Design review: changes to a nanobody against the SHANK1 PDZ domain

The target is SH3 and multiple ankyrin repeat domains protein 1 (SHANK1), a scaffold protein of excitatory synapses; the stretch used here matches its PDZ domain. The binder is a nanobody. Nothing below was measured: the structures, and every effect on binding, came from a structure prediction model's own assessment of the interface.

Target sequence: GPLGSDYIIKEKTVLLQKKDSEGFGFVLRGAKAQTPIEEFTPTPAFPALQYLESVDEGGVAWRAGLRMGDFLIEVNGQNVVKVGHRQVVNMIRQGGNTLMVKVVMVTRHPDM
Starting nanobody sequence: QVQLQESGGGLVQAGGSLRLSCAASGSDFIILSTDWDRQAPGKQRELVATILSDGSTNYADSVKGRFTISRDNAKNTVYLQMNSLKPEDTAVYYCNALILEPDGPPRRYWGQGTQVTVSS

Numbering runs sequentially along each chain as shown, not by an antibody scheme. The site on the target combined strand residues (Arg29, Tyr51, Glu53, Phe71, Met105 to Thr107) with loop residues (Tyr7, Gln34, Phe46, Arg67, Met68, Arg108, Pro110). It therefore offered greasy and aromatic surface edged by several arginines. The starting nanobody met it with all three CDRs and a few framework residues. Each variant below was built on the best design so far, which was replaced only when a variant was predicted to bind better.

1. When introduced into this binder, aspartate 35 to glutamate together with proline 102 to glutamate was predicted to impair binding to the target, by a large margin. Asp35, in CDR1, had formed a salt bridge with the target's Arg108, and Pro102, in CDR3, had packed against the target's Arg29. The model could not place the variant with confidence, so the new contacts are unknown. Glutamate keeps the charge of aspartate but is longer, which may not have suited position 35; the pair was not separated. The starting design was kept.

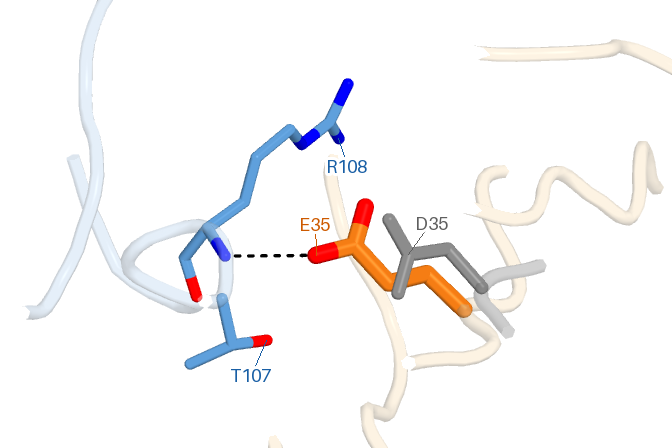
Aspartate 35 to glutamate beside the target's Thr107 and Arg108, with the old side chain in gray, the new one in orange and target residues in blue. Throughout, dashed lines are the polar contacts of just the one model drawn; the text follows the consensus of the predictions, so the two can differ.

2. Computationally, the binder carrying arginine 108 to tryptophan bound far less favorably than the best design so far. The binder's Arg108, in CDR3, had sat near the target's Arg108, two like charges close together. Removing one might have been expected to help, yet the model reached no reliable placement. The known contacts do not explain this. The change was dropped.

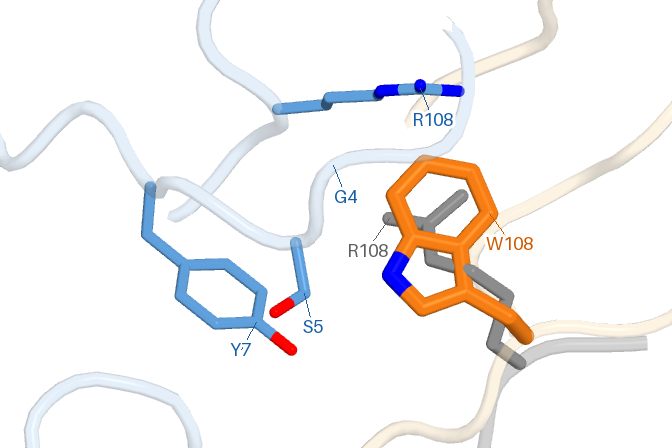
Arginine 108 to tryptophan, with the target's Gly4, Ser5, Tyr7 and Arg108.

3. Binding to the target was what was examined for the tyrosine 59 to asparagine variant, and the predicted result was parity with the best design so far. Tyr59, in CDR2, had only grazed the target's Pro110, and Asn59 made no lasting contact. The likely reason is that there was little at this edge to lose. The change was not carried forward.

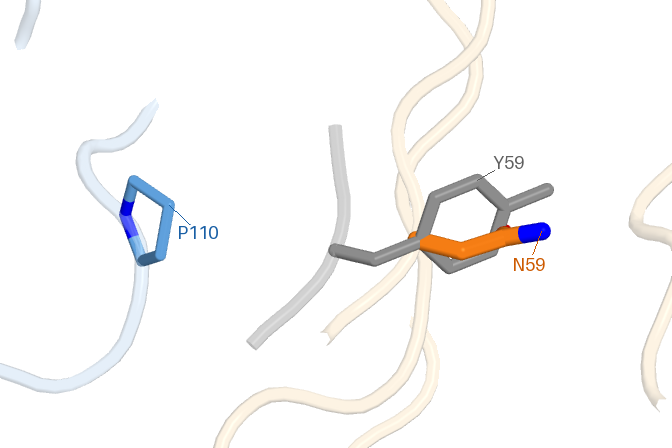
Tyrosine 59 to asparagine, near the target's Pro110.

4. When introduced into this binder, threonine 50 to valine with proline 106 to phenylalanine was predicted to impair binding to the target severely. Thr50, in CDR2, had touched the target's Thr107 and Arg108 lightly; Pro106, in CDR3, had packed on the target's Phe46. No trustworthy arrangement emerged for the variant. The larger phenylalanine may have been too bulky for its place, but either change could be responsible. Neither was kept.

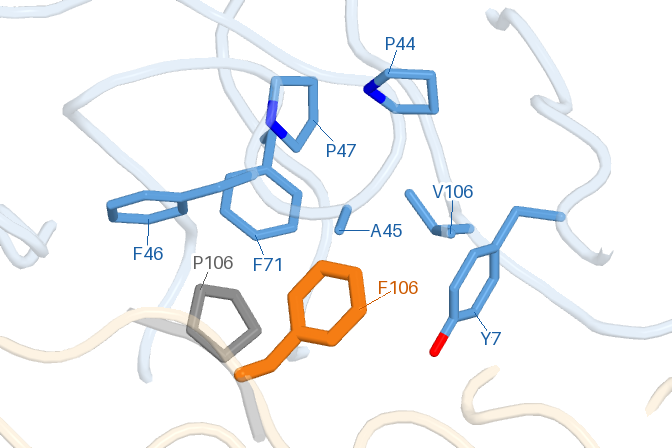
Proline 106 to phenylalanine, among target residues including Tyr7, Phe46, Phe71 and Val106.

5. Computationally, the binder carrying aspartate 28 to proline bound much less favorably than the best design so far. Asp28, in CDR1, had paired with the target's Arg29 in a salt bridge, although the target's Glu53, of like charge, was also close. Proline carries no charge and cannot replace that salt bridge, which probably contributed to the loss. The model was unsure of the variant's pose, and the best design stayed as it was.

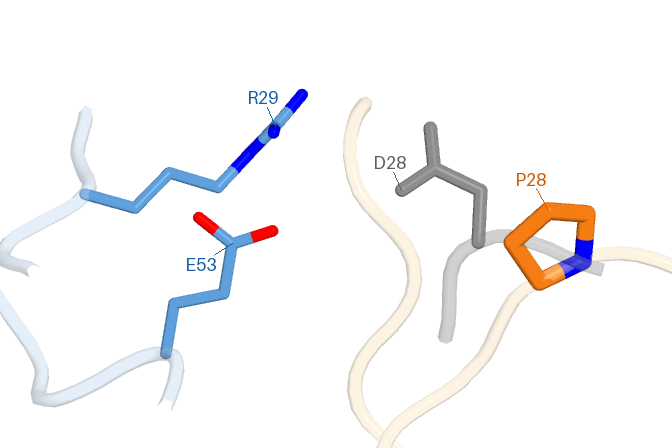
Aspartate 28 to proline, beside the target's Arg29 and Glu53.

6. Binding to the target was what was examined for the serine 33 to phenylalanine variant, and the predicted result was a plain gain over the best design so far. Ser33, in CDR1, had made only slight contact with the target's Val106 and Thr107. Phe33 packed against both, and against the target's Tyr7 and Arg108. The added nonpolar surface probably outweighed some lost contacts: Ile30 with Glu53, Leu47 with Pro110, and a hydrogen bond from Asn96 to Arg108. This variant became the best design so far.

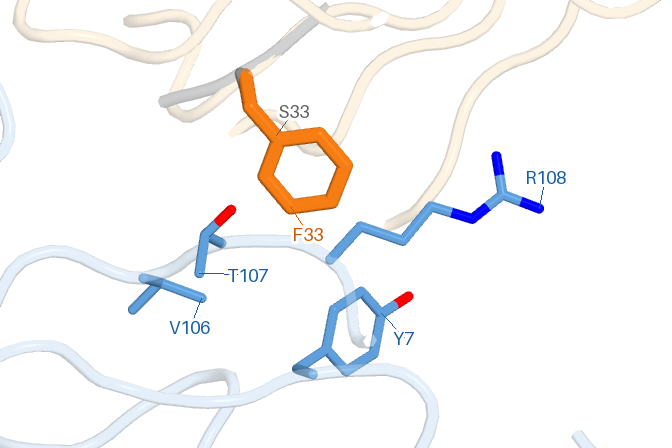
Serine 33 to phenylalanine, against the target's Tyr7, Val106, Thr107 and Arg108.

7. When introduced into this binder, isoleucine 30 to valine was predicted to have almost no effect on binding to the target. Ile30, in CDR1, had packed on the target's Tyr51 and Met68; Val30 packed on Glu53 and Met68. Both side chains are nonpolar and similar in shape, which may be why the exchange cost nothing noticeable. Isoleucine was retained.

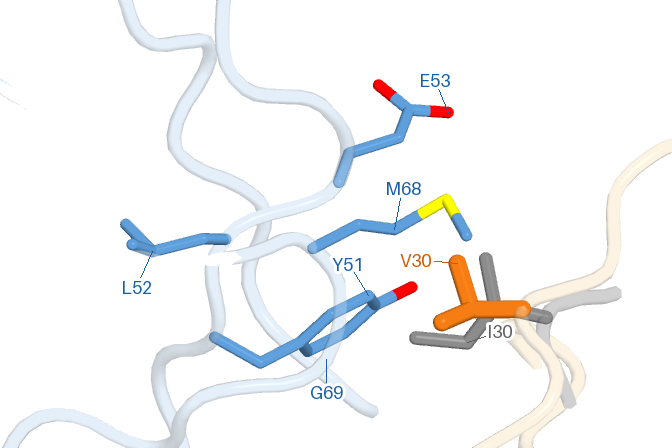
Isoleucine 30 to valine, with target residues including Tyr51, Glu53 and Met68.

8. Computationally, the binder carrying phenylalanine 33 to glutamate bound far less favorably than the best design so far. Phe33 had been packed on the target's Tyr7, Val106, Thr107 and Arg108. Glutamate could in principle have attracted the arginine, but it would also have put a charge against largely nonpolar neighbors, a probable reason for the loss. The predicted pose was not dependable, and Phe33 stayed.

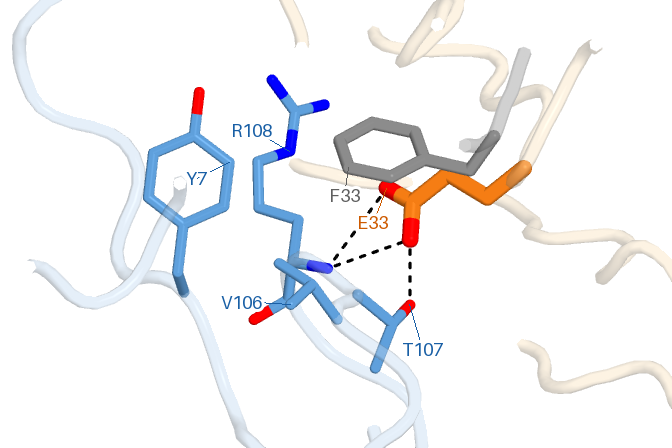
Phenylalanine 33 to glutamate, at the target's Tyr7, Val106, Thr107 and Arg108.

9. Binding to the target was what was examined for the aspartate 35 to asparagine variant, and the predicted result was a large loss relative to the best design so far. Asp35 had both packed on the target's Arg108 and formed a salt bridge with it. Asn35 still packed there, but the salt bridge was gone, the pose shifted, and Pro105 lost its packing on the target's Gln34. Asparagine is close to aspartate in size, so the missing charge is the likeliest cause. Asp35 was kept.

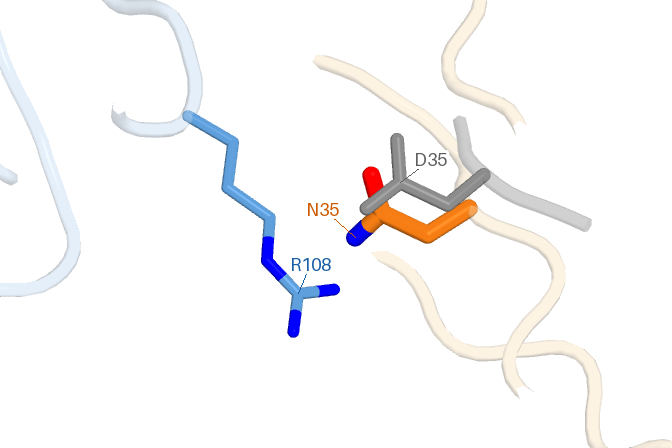
Aspartate 35 to asparagine, next to the target's Arg108.

10. When introduced into this binder, isoleucine 31 to leucine was predicted to leave binding to the target about the same. Ile31, in CDR1, had just reached the target's Met68, and Leu31 held no lasting contact. Elsewhere, the binder's Asp54 gained packing on the target's Arg67. A nonpolar swap at a position with so little contact would not be expected to matter much. The best design was unchanged.

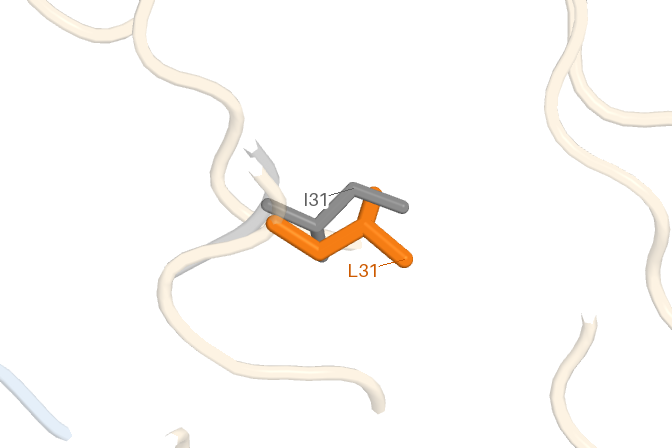
Isoleucine 31 to leucine, with no target residue close enough to be drawn.

11. Computationally, the binder carrying aspartate 35 to tyrosine bound much less favorably than the best design so far. The salt bridge and packing between Asp35 and the target's Arg108 were again what was at stake. Tyrosine is bulkier and has no negative charge to offer the arginine, which fits the loss, though the model found no pose worth relying on. Asp35 remained.

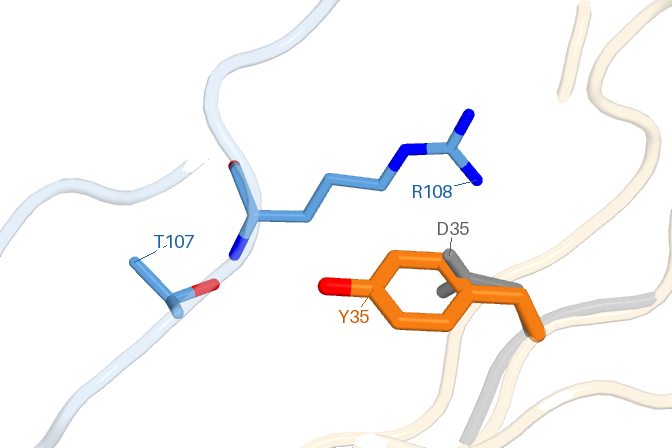
Aspartate 35 to tyrosine, laid onto the earlier design's pose, with the target's Thr107 and Arg108.

12. Binding to the target was what was examined for the variant with phenylalanine 33 to isoleucine and proline 102 to histidine, and the predicted result was a plain gain over the best design so far. Ile33 kept the packing on the target's Tyr7, Val106 and Thr107 but gave up Arg108. His102 kept Pro102's packing on Arg29 and its backbone pairing with Lys32, and added hydrogen bonds to Arg29 and to the backbone of Gly30. Asp54 gained packing on Arg67, while Asp37 lost a salt bridge with Arg108. The new polar contacts may explain the gain, but the two changes were not tested apart. Both were carried forward.

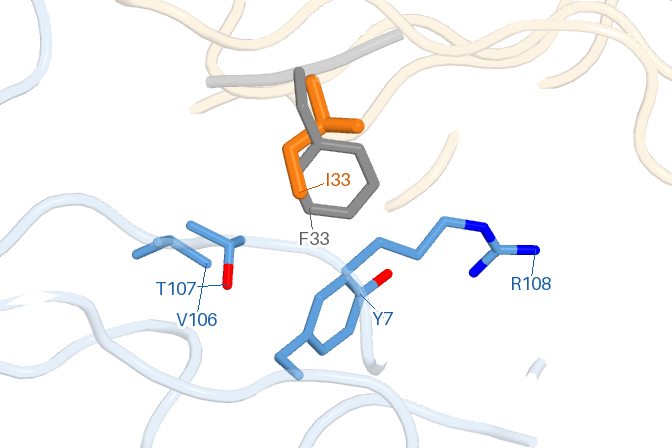
Phenylalanine 33 to isoleucine, against the target's Tyr7, Val106, Thr107 and Arg108.

13. When introduced into this binder, aspartate 54 to glycine was predicted to impair binding to the target by a large margin. Asp54, in CDR2, had packed on the target's Arg67 and Met105. Glycine has no side chain to do so and no charge to set beside the arginine, a likely reason for the loss. The variant could not be placed confidently, and Asp54 was kept.

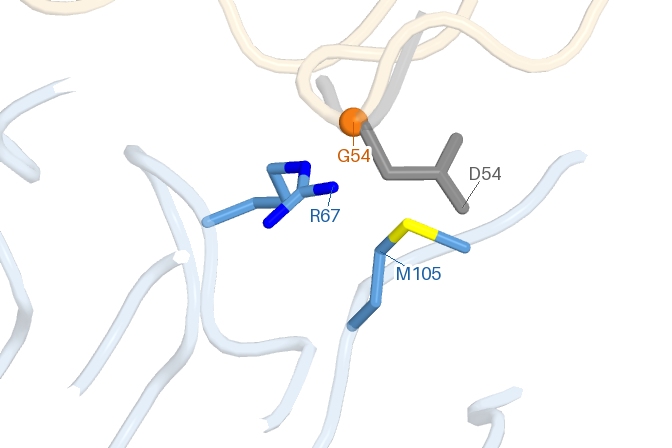
Aspartate 54 to glycine, laid onto the earlier design's pose, with the target's Arg67 and Met105.

14. Computationally, the binder carrying aspartate 28 to glutamate bound comparably to the best design so far. Glu28 kept the salt bridge with the target's Arg29. Ile30 gained packing on Glu53, while Leu52 lost Met105 and Pro106 lost Ala45. Retaining the negative charge is probably what preserved binding. With no gain to justify it, the change was left out.

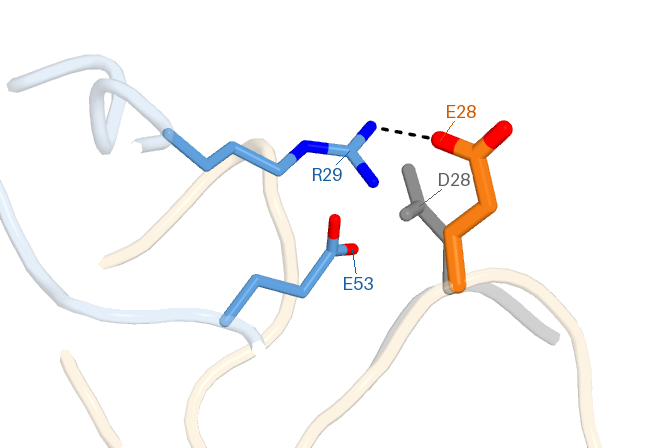
Aspartate 28 to glutamate, beside the target's Arg29 and Glu53.

15. Binding to the target was what was examined for the variant with aspartate 54 to glycine and glycine 104 to aspartate, and the predicted result was a large loss relative to the best design so far. Gly54 only brushed the target's Arg67 and Met68, where Asp54 had packed on Arg67 and Met105. Gly104, in CDR3, had lightly touched Lys32 and Phe46; Asp104 held nothing steadily. Ser53 gained packing on Met68, but His102 lost its backbone pairing with Lys32. The weakened contact at position 54 fits the loss seen with that change alone; the share of position 104 is unknown. Neither change was kept.

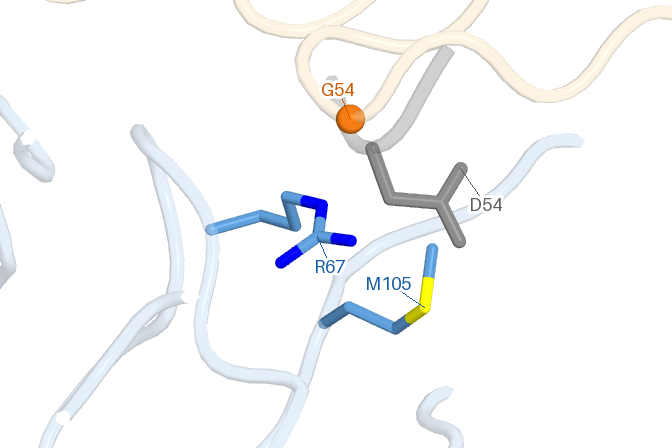
Aspartate 54 to glycine, near the target's Arg67 and Met105.

16. When introduced into this binder, aspartate 54 to threonine with histidine 102 to proline was predicted to impair binding to the target severely. The pair put at risk Asp54's packing on the target's Arg67 and Met105, and His102's hydrogen bonds to Arg29 and the Gly30 backbone. Threonine is uncharged, and proline's side chain cannot form hydrogen bonds, so either could have contributed. The model settled on no reliable pose, and the best design stood.

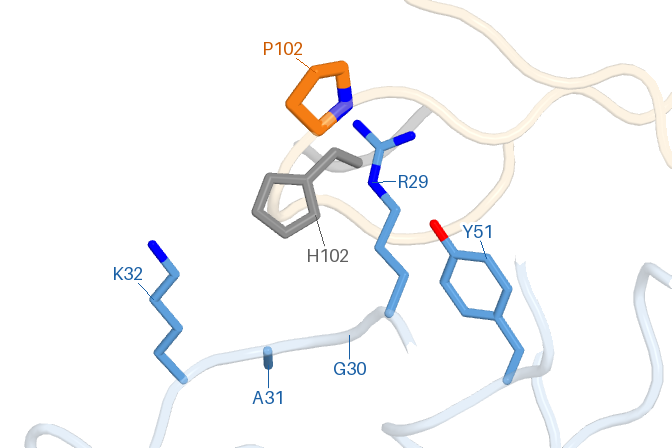
Histidine 102 to proline, with target residues including Arg29, Gly30 and Lys32.

17. Computationally, the binder carrying leucine 52 to phenylalanine bound plainly more favorably than the best design so far. Leu52, in CDR2, had packed on the target's Met105 and Thr107; Phe52 packed on Thr107 alone. Around it, Ile30 gained Glu53 and Thr50 gained a hydrogen bond to Arg108, while Asp35 lost its packing on Arg108 and Ser53 its hydrogen bond to the backbone of Met68. This mixed exchange does not clearly account for the gain. Phe52 was carried forward.

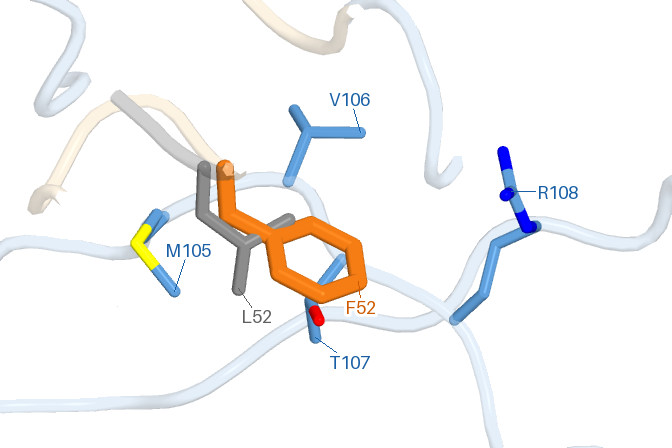
Leucine 52 to phenylalanine, with the target's Met105, Val106, Thr107 and Arg108.

18. Binding to the target was what was examined for the variant with aspartate 54 to glycine and glycine 104 to aspartate, now alongside Phe52, and the predicted result was a large loss relative to the best design so far. Asp54 had again packed on the target's Arg67 and Met105, and the backbone of Gly104 had formed a hydrogen bond with Gln34. No confident arrangement was found for the variant. Losing the side chain at position 54 is again a plausible cause, with the effect of Asp104 unresolved. The best design was kept.

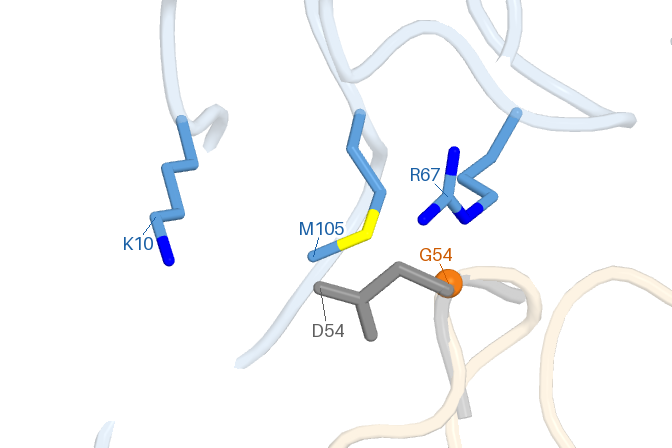
Aspartate 54 to glycine, laid onto the earlier design's pose, with the target's Lys10, Arg67 and Met105.

The best design overall was therefore the one carrying Ile33, Phe52 and His102 in place of the original serine, leucine and proline. It was predicted to bind far better than the starting nanobody, with a confidently modelled interface.

Final nanobody sequence: QVQLQESGGGLVQAGGSLRLSCAASGSDFIILITDWDRQAPGKQRELVATIFSDGSTNYADSVKGRFTISRDNAKNTVYLQMNSLKPEDTAVYYCNALILEHDGPPRRYWGQGTQVTVSS

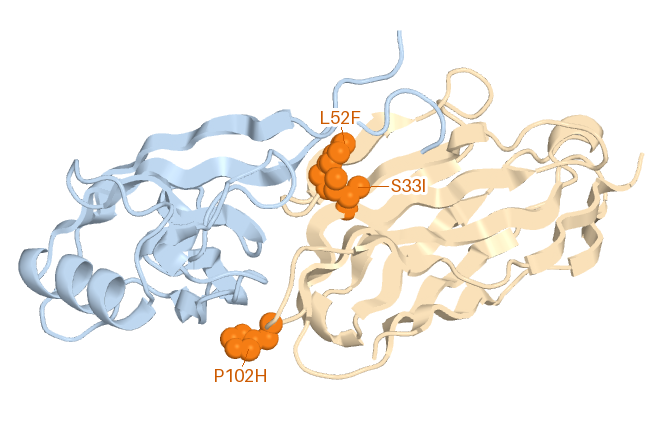
The whole final complex, with the target in pale blue, the binder in pale orange and the side chains that differ from the start as orange spheres.

What the predictions favor on this target is negative charge opposite its arginines and nonpolar side chains between them. Position 35 should stay aspartate, facing Arg108: asparagine and tyrosine each cost a great deal, and glutamate failed too, though only in a pair. Position 28 wants a negative charge for Arg29; aspartate and glutamate served equally, and proline did not. Position 54 should stay aspartate, near Arg67 and Met105. Glycine there was costly by itself, and threonine was part of a pair that failed.

Position 33 wants a nonpolar side chain against Tyr7, Val106 and Thr107. Phenylalanine improved on serine and glutamate was poorly tolerated; isoleucine did well alongside His102, but was never compared alone. Position 30 accepts isoleucine or valine, and position 52 favored phenylalanine over leucine, for reasons the contacts leave open. At position 102, histidine can reach Arg29 and Gly30, though its own contribution remains unproven.

In CDR3, it seems wise to leave Arg108 alone, despite its closeness to the target's own Arg108, and to be cautious about changing Pro106 or Gly104, which were altered only in failing pairs. Positions 31 and 59 touch the target little, and the single changes tried there made no real difference.